A binder for this site on the archaeal UPF0201 protein C4K48_12095 has to accommodate oily and charged groups side by side. The surface combines a helix bearing phenylalanine, valine and glutamine with loops in which prolines and a leucine lie near acidic and basic residues. All structures and binding outcomes here were predicted by computer, and none came from an experiment.

Target sequence: MEITIRCPVHPTEDTERVKKAVETHLGDIPLGIVKHDQILEMTSTDTDRDRLSLVKQAIHEKRILAAVRTRLLKNFNDLEYTTSIHLDKQAAFVGKFRLIDNDDENPPLGSIEIHLLFTSVPLFREFLDWFCPRTKDGKVIS

Starting minibinder: SKLEKLVEKYSGGYIFLTKKKGKVKVIFEDENDNEETVELDKEEVKEFIEIIKDLEKFKDLKANLEYALKEIEKEEKQ

Co-folded model of the target and the binder:
Amino acid sequence: MEITIRCPVHPTEDTERVKKAVETHLGDIPLGIVKHDQILEMTSTDTDRDRLSLVKQAIHEKRILAAVRTRLLKNFNDLEYTTSIHLDKQAAFVGKFRLIDNDDENPPLGSIEIHLLFTSVPLFREFLDWFCPRTKDGKVIS
Amino acid sequence: SKLEKLVEKYSGGYIFLTKKKGKVKVIFEDENDNEETVELDKEEVKEFIEIIKDLEKFKDLKANLEYALKEIEKEEKQ
Repeated sequence: MEITIRCPVHPTEDTERVKKAVETHLGDIPLGIVKHDQILEMTSTDTDRDRLSLVKQAIHEKRILAAVRTRLLKNFNDLEYTTSIHLDKQAAFVGKFRLIDNDDENPPLGSIEIHLLFTSVPLFREFLDWFCPRTKDGKVIS
Repeated sequence: SKLEKLVEKYSGGYIFLTKKKGKVKVIFEDENDNEETVELDKEEVKEFIEIIKDLEKFKDLKANLEYALKEIEKEEKQ
């Protein structure tokens, strides 16, 4: 699998503050910067799912496993084997984990995108069961 | 004003934005996840920026509002 983290940095934002916001949820990961006209993009690519261990822990603690699982399934492209979720950058600035789960929500300065690429559907299903296991009555049921 | 009262009421909590065409939706949230939502037109966005402009804790919110305002102004020119 391949994990790509992306977060825009607009001209009105402080690059170091946006980096800290990303690190709040993803930890100390290698972040590169790519420039697109007037907008910078912080990005990181890895093949190790342990890169998402802090996000996995936050999803469990916030008791939103079902919401995250549903979003990953909704976003899954079965031709390209890709999916994504978005975390609220505004919330990350203040240490709050907030999933952007409303299709109508469009934060003005963007969001922290977690983009996932798989080589097969079985591998996507294995990831789902690890990252956001199914629950019953608030308990994980593998 | 109404915006000043909301900023004071939620000063110990969180303020999130989402941009709509010609407007900004503001979500005020307290520490217990109770929330209040308002929609702001262009002039109300300018007022909001003025209310918070000198408050260090809202500098990221200010950046979001300023960008949203520029986007609204671009839409009006088109």

The binder met the target mainly through its first strand and third helix. Each round made one mutation in the template, meaning the best design up to that point, and was judged against it. Residues are numbered separately in each chain, and mutations always belong to the binder.

## Round 1: F16E

F16E was predicted to bind far worse. In the first strand, F16 had rested against target Q90, A91, K96 and R98. Glutamate might seem a match for those basic residues, but the variant could not be placed reliably, suggesting that charge was no substitute for the ring's broad nonpolar face.

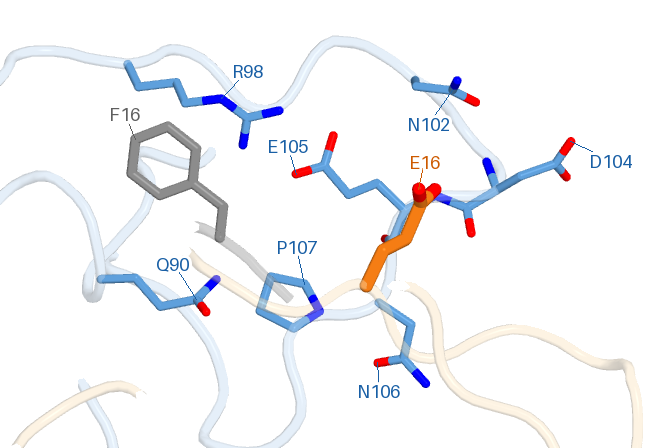
F16E laid onto the template's pose near target Q90, R98 and E105, with the old side chain gray, the new one orange and target residues blue. In every panel, a dashed line is a polar contact in that particular model; the text counts only contacts that most of the models share.

## Round 2: Y67I

Y67I left predicted binding about the same, and the template kept tyrosine. From the third helix, isoleucine touched target H10, P108 and L109 just as the ring had, so an aliphatic group seemed sufficient here. Elsewhere, binder T18 gained contacts with target E105 and P107, and binder K20 with E105, while binder N64 lost target Q90.

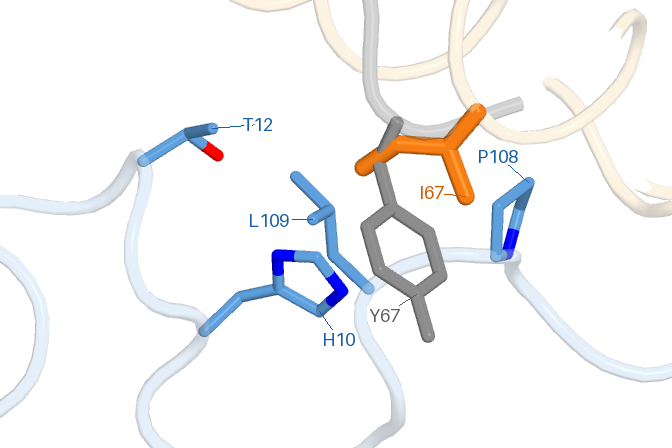
Y67I with target H10, T12, P108 and L109.

## Round 3: A68M

With A68M, the design was predicted to bind worse. The methyl group of A68, in the third helix, had sat against target P108. Methionine gave no dependable model of the complex, perhaps because the space beside the proline was too shallow for it.

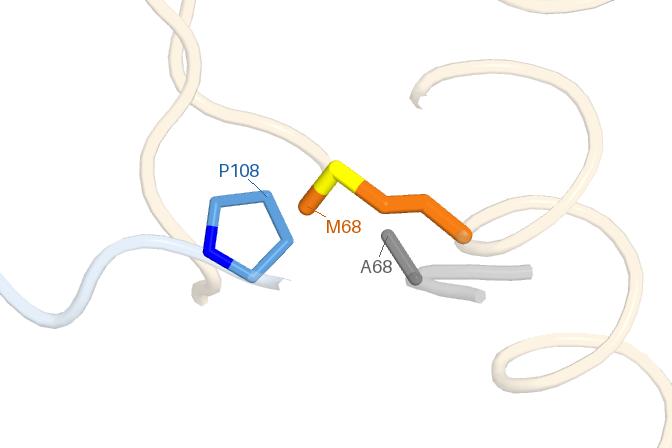
A68M beside target P108.

## Round 4: Y67S

The Y67S variant was predicted to bind worse, and its placement was uncertain. Serine kept a hydroxyl but offered little carbon surface to target H10, P108 and L109. Set beside the tolerated isoleucine, this suggested that nonpolar bulk was tyrosine's useful feature.

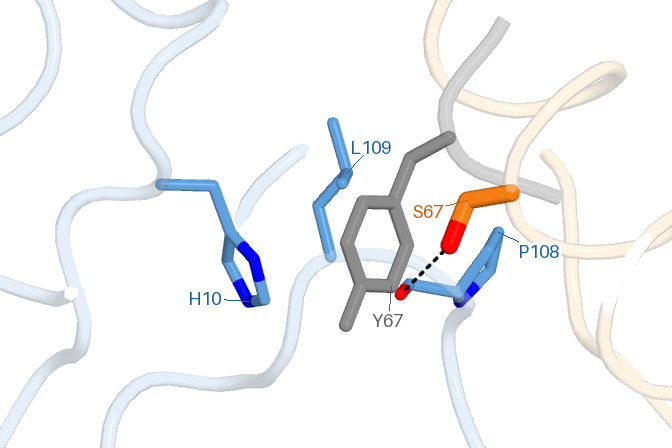
Y67S with target H10, P108 and L109.

## Round 5: T18N

T18N was predicted to bind worse. This first-strand threonine had leaned on target E105 and hydrogen-bonded to the backbone of target N106, whereas the variant had no well-defined position. Asparagine can also form hydrogen bonds, but its different reach and weaker preference for strands may have spoiled the fit.

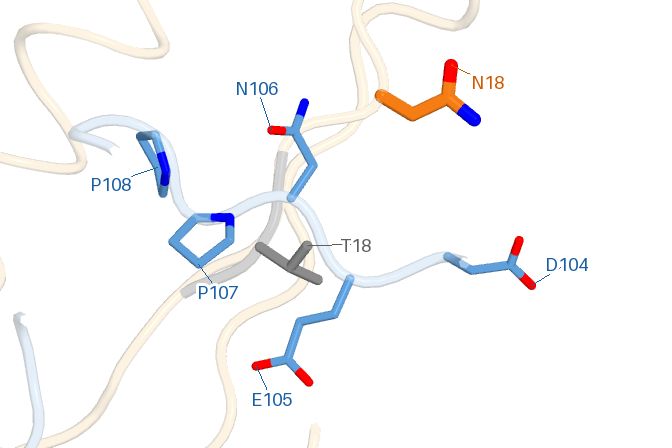
T18N laid onto the template's pose beside target E105, N106 and P107.

## Round 6: I27M

For I27M, the prediction was worse binding. I27, in the second strand, had only grazed target R98, so its contacts hardly explain why the variant could not be positioned reliably. Losing a β-branched residue may have unsettled the binder's own sheet.

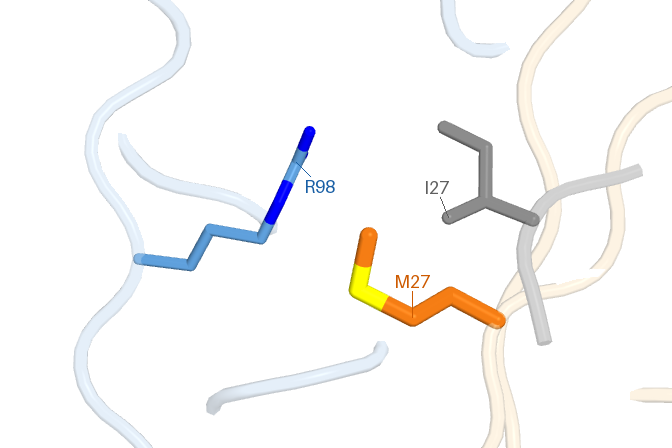
I27M near target R98.

## Round 7: L17H

L17H was predicted to bind far worse. In the first strand, L17 had made a backbone hydrogen bond to target Q90 and laid its side chain against target P108. No trustworthy complex emerged with histidine, whose polar ring was probably a poor partner for the proline's hydrocarbon surface.

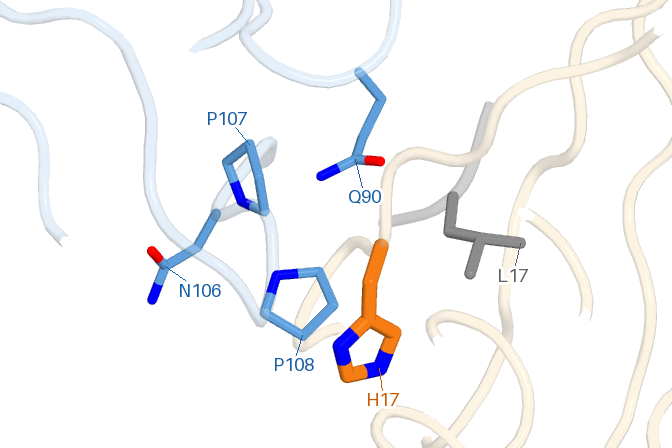
L17H among target Q90, N106, P107 and P108.

## Round 8: E29D

Worse binding was predicted for E29D. From the second strand, E29 had formed a salt bridge with target K96. Aspartate kept the charge, yet the variant's placement was doubtful, possibly because the shorter side chain reached less well or suited the strand less.

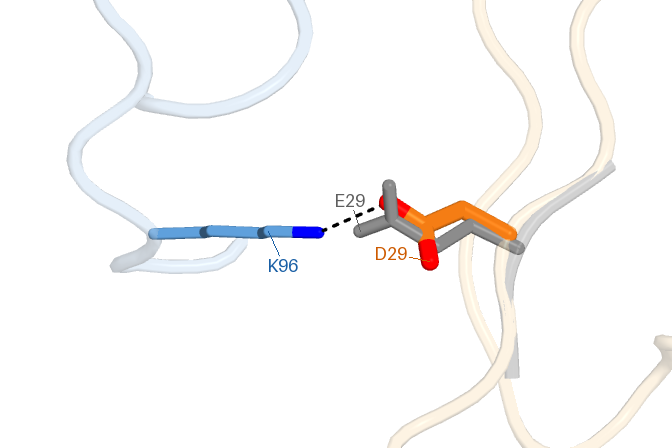
E29D near target K96.

## Round 9: A68H

A68H was predicted to bind far worse. Like methionine, histidine replaced the small contact against target P108 with a much larger group and yielded no reliable complex. Together, the variants suggested that the helix approached this loop too closely to allow bulk here.

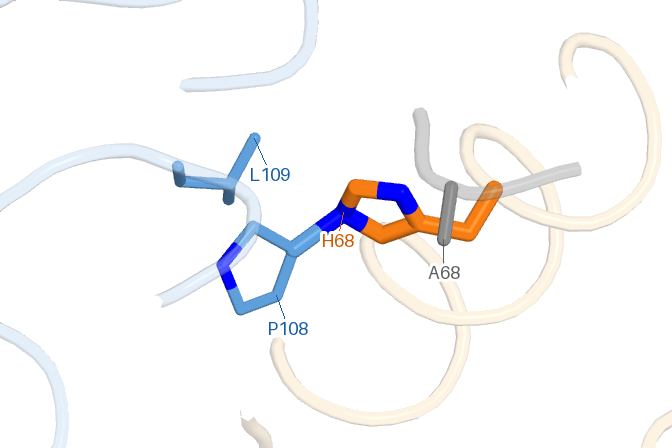
A68H with target P108 and L109.

## Round 10: L17I

L17I was predicted to bind far better and became the new template. Isoleucine kept both the backbone hydrogen bond to target Q90 and the contact with target P108. The gains appeared around it: binder F16 reached target V94, binder T18 hydrogen-bonded to target E105, and binder K20 touched E105 too.

Isoleucine is nonpolar, unlike histidine, and favors strands more than leucine does, so it may have seated the whole strand better. The E105 contacts alone are unlikely to explain the gain, since they also appeared with Y67I.

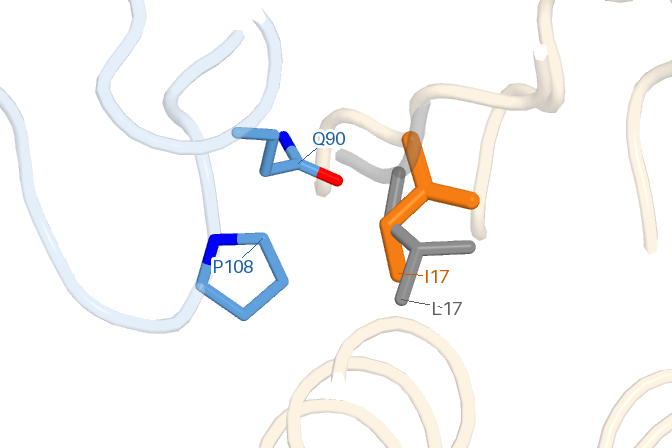
L17I with target Q90 and P108.

## Round 11: Y14F

After Y14F, the design was predicted to bind worse. Phenylalanine at this first-strand position still lay against target V94 and K96, but binder F16 lost its contact with V94. The hydroxyl had no identified bond to the target, so its apparent value was not directly explained; it may have helped orient the ring.

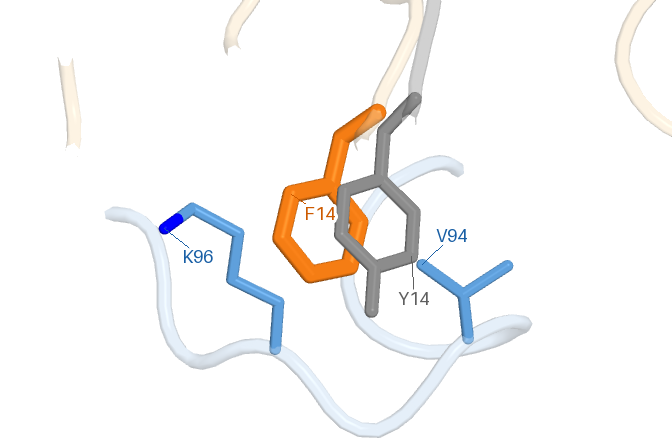
Y14F with target V94 and K96.

## Round 12: K19N

K19N was predicted to bind far worse, leaving the binder's position unresolved. K19, in the first strand, had been joined to target N106 by a hydrogen bond between their backbones. Asparagine has the same backbone groups, so the effect was probably indirect, perhaps through a less favorable strand shape or the loss of positive charge near an acidic loop.

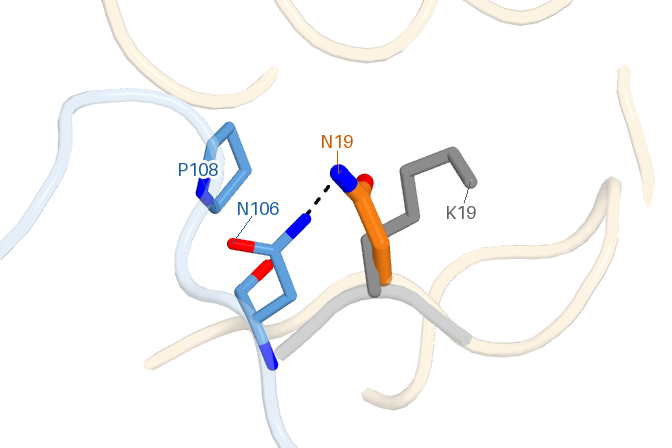
K19N near target N106 and P108.

## Round 13: A63L

A63L was predicted to bind better and joined L17I in the template. Alanine, in the third helix, had only brushed target T12 and L109, whereas leucine made firm contact with T12. Unlike position 68, this spot seemed to have room for a larger nonpolar side chain.

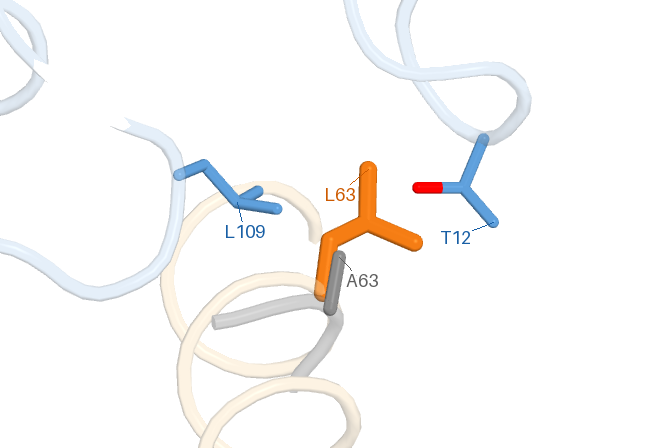
A63L with target T12 and L109.

## Round 14: K25H

The K25H variant was predicted to bind far worse. In the template, this second-strand lysine lay against target E105 and formed a salt bridge with it. Histidine, shorter and mostly uncharged, held no lasting contact with the target, which pointed to a need for lysine's reach and charge.

Binder T18 also lost contact with target N106, and binder E35 lost its salt bridge to target R98. New contacts from binder T18 to target E105 and from binder K21 to target D104 evidently did not compensate.

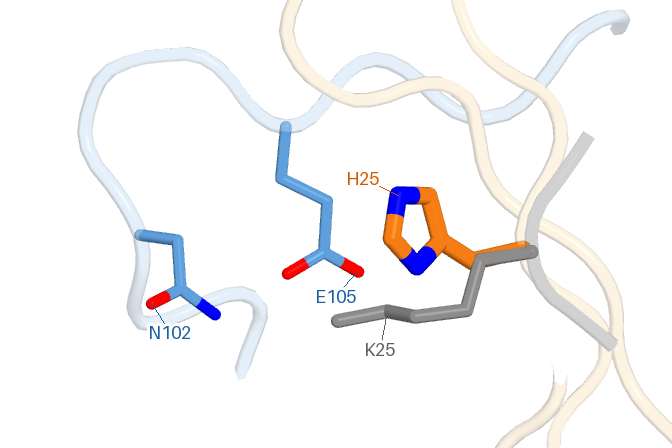
K25H near target N102 and E105.

## Round 15: D60Y

D60Y was predicted to bind better and was carried forward with L17I/A63L. In the third helix, aspartate had formed a salt bridge with target R17 and touched target F93. Tyrosine gave up that bridge but spread across target E13, Q90, F93 and L109, and hydrogen-bonded to E13.

A broad ring with a polar tip seemed to suit this mixed patch better than a small charge. Binder K25 lost its close packing against target E105 but retained the salt bridge.

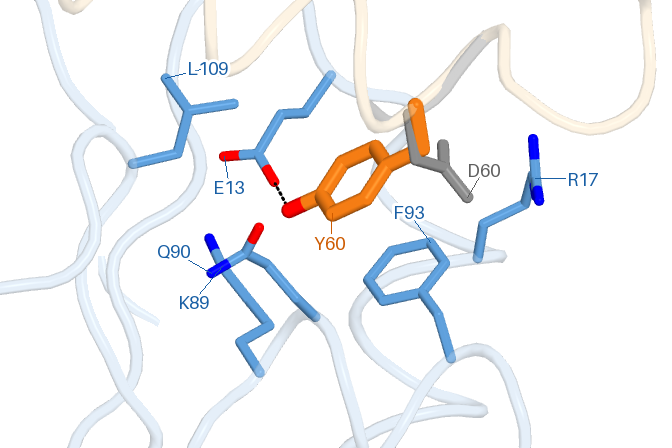
D60Y among target E13, R17, Q90, F93 and L109.

## Round 16: Y67N

Y67N was predicted to bind worse. Asparagine still touched target P108 and L109 but no longer reached target H10. This agreed with the serine and isoleucine variants: the position appeared to need a sizeable nonpolar surface spanning both target loops.

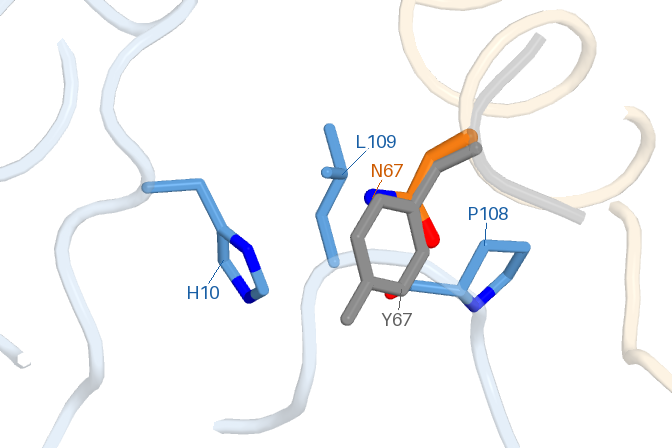
Y67N with target H10, P108 and L109.

## Round 17: N64H

With N64H, worse binding was predicted. Histidine kept this third-helix position's contacts with target Q90, P108 and L109, but binder Y60, one turn away, lost Q90 and L109. The larger side chain may have crowded the tyrosine off the surface they shared.

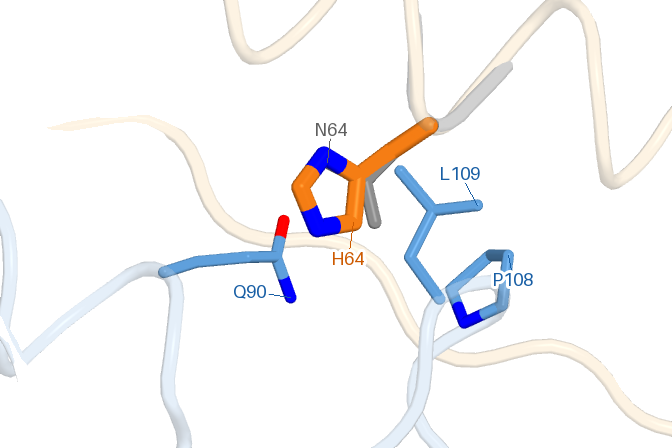
N64H with target Q90, P108 and L109.

## Round 18: F16S

F16S was predicted to bind far worse. Phenylalanine had covered target Q90, A91, V94, K96 and R98, while serine only skimmed target D88 and Q90. Binder Y14 picked up contacts with target Q90 and A91, including a hydrogen bond to the A91 backbone, but target E105 lost its hydrogen bond from binder T18 and its salt bridge with binder K25. As with glutamate, removing the ring seemed to disturb much more than one position.

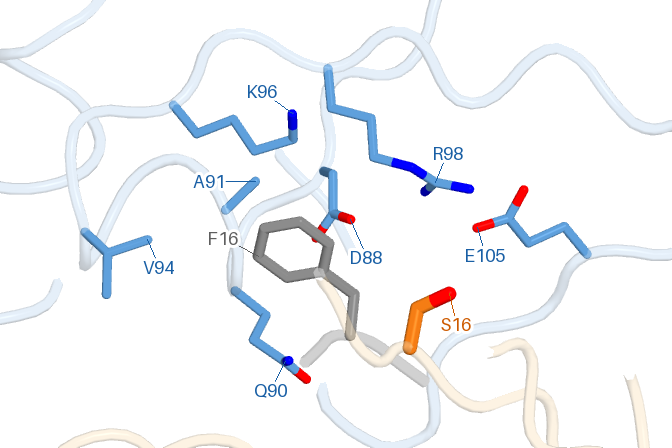
F16S among target D88, Q90, A91, V94, K96 and R98.

## The final design and what the target wants

The best design carried L17I/D60Y/A63L. It was predicted to bind far better than the starting minibinder, and its interface was modelled with confidence.

Final sequence: SKLEKLVEKYSGGYIFITKKKGKVKVIFEDENDNEETVELDKEEVKEFIEIIKDLEKFKYLKLNLEYALKEIEKEEKQ

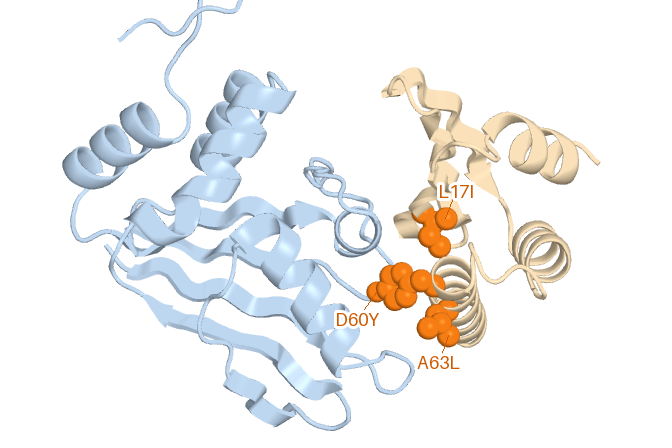
The final complex, with the target pale blue, the binder pale orange and the side chains that differ from the start shown as orange spheres.

The predictions favor a first strand that forms backbone hydrogen bonds with target Q90 and N106 and presents an aromatic face to target A91, V94 and K96. On the binder, that means phenylalanine at 16, tyrosine at 14 and β-branched isoleucine at 17, against target P108. Threonine at 18 and lysine at 19 were both preferred to asparagine. Long charged side chains suit the second strand, with binder K25 paired to target E105 and binder E29 to target K96.

Along the third helix, the predictions favor matching size to the available space. Tyrosine at 60 covers target F93 and L109 while bonding to E13, leucine at 63 reaches target T12, and tyrosine or isoleucine at 67 spans target H10, P108 and L109. Positions 64 and 68, beside P108, did best with the compact asparagine and alanine.

The changes to avoid, on these predictions, are small or charged replacements for F16, small polar residues at 67, added bulk at 64 or 68, and shorter side chains in the salt bridges at 25 and 29. Histidine fared poorly wherever it was tried, and even the conservative Y14F and I27M were predicted to weaken binding.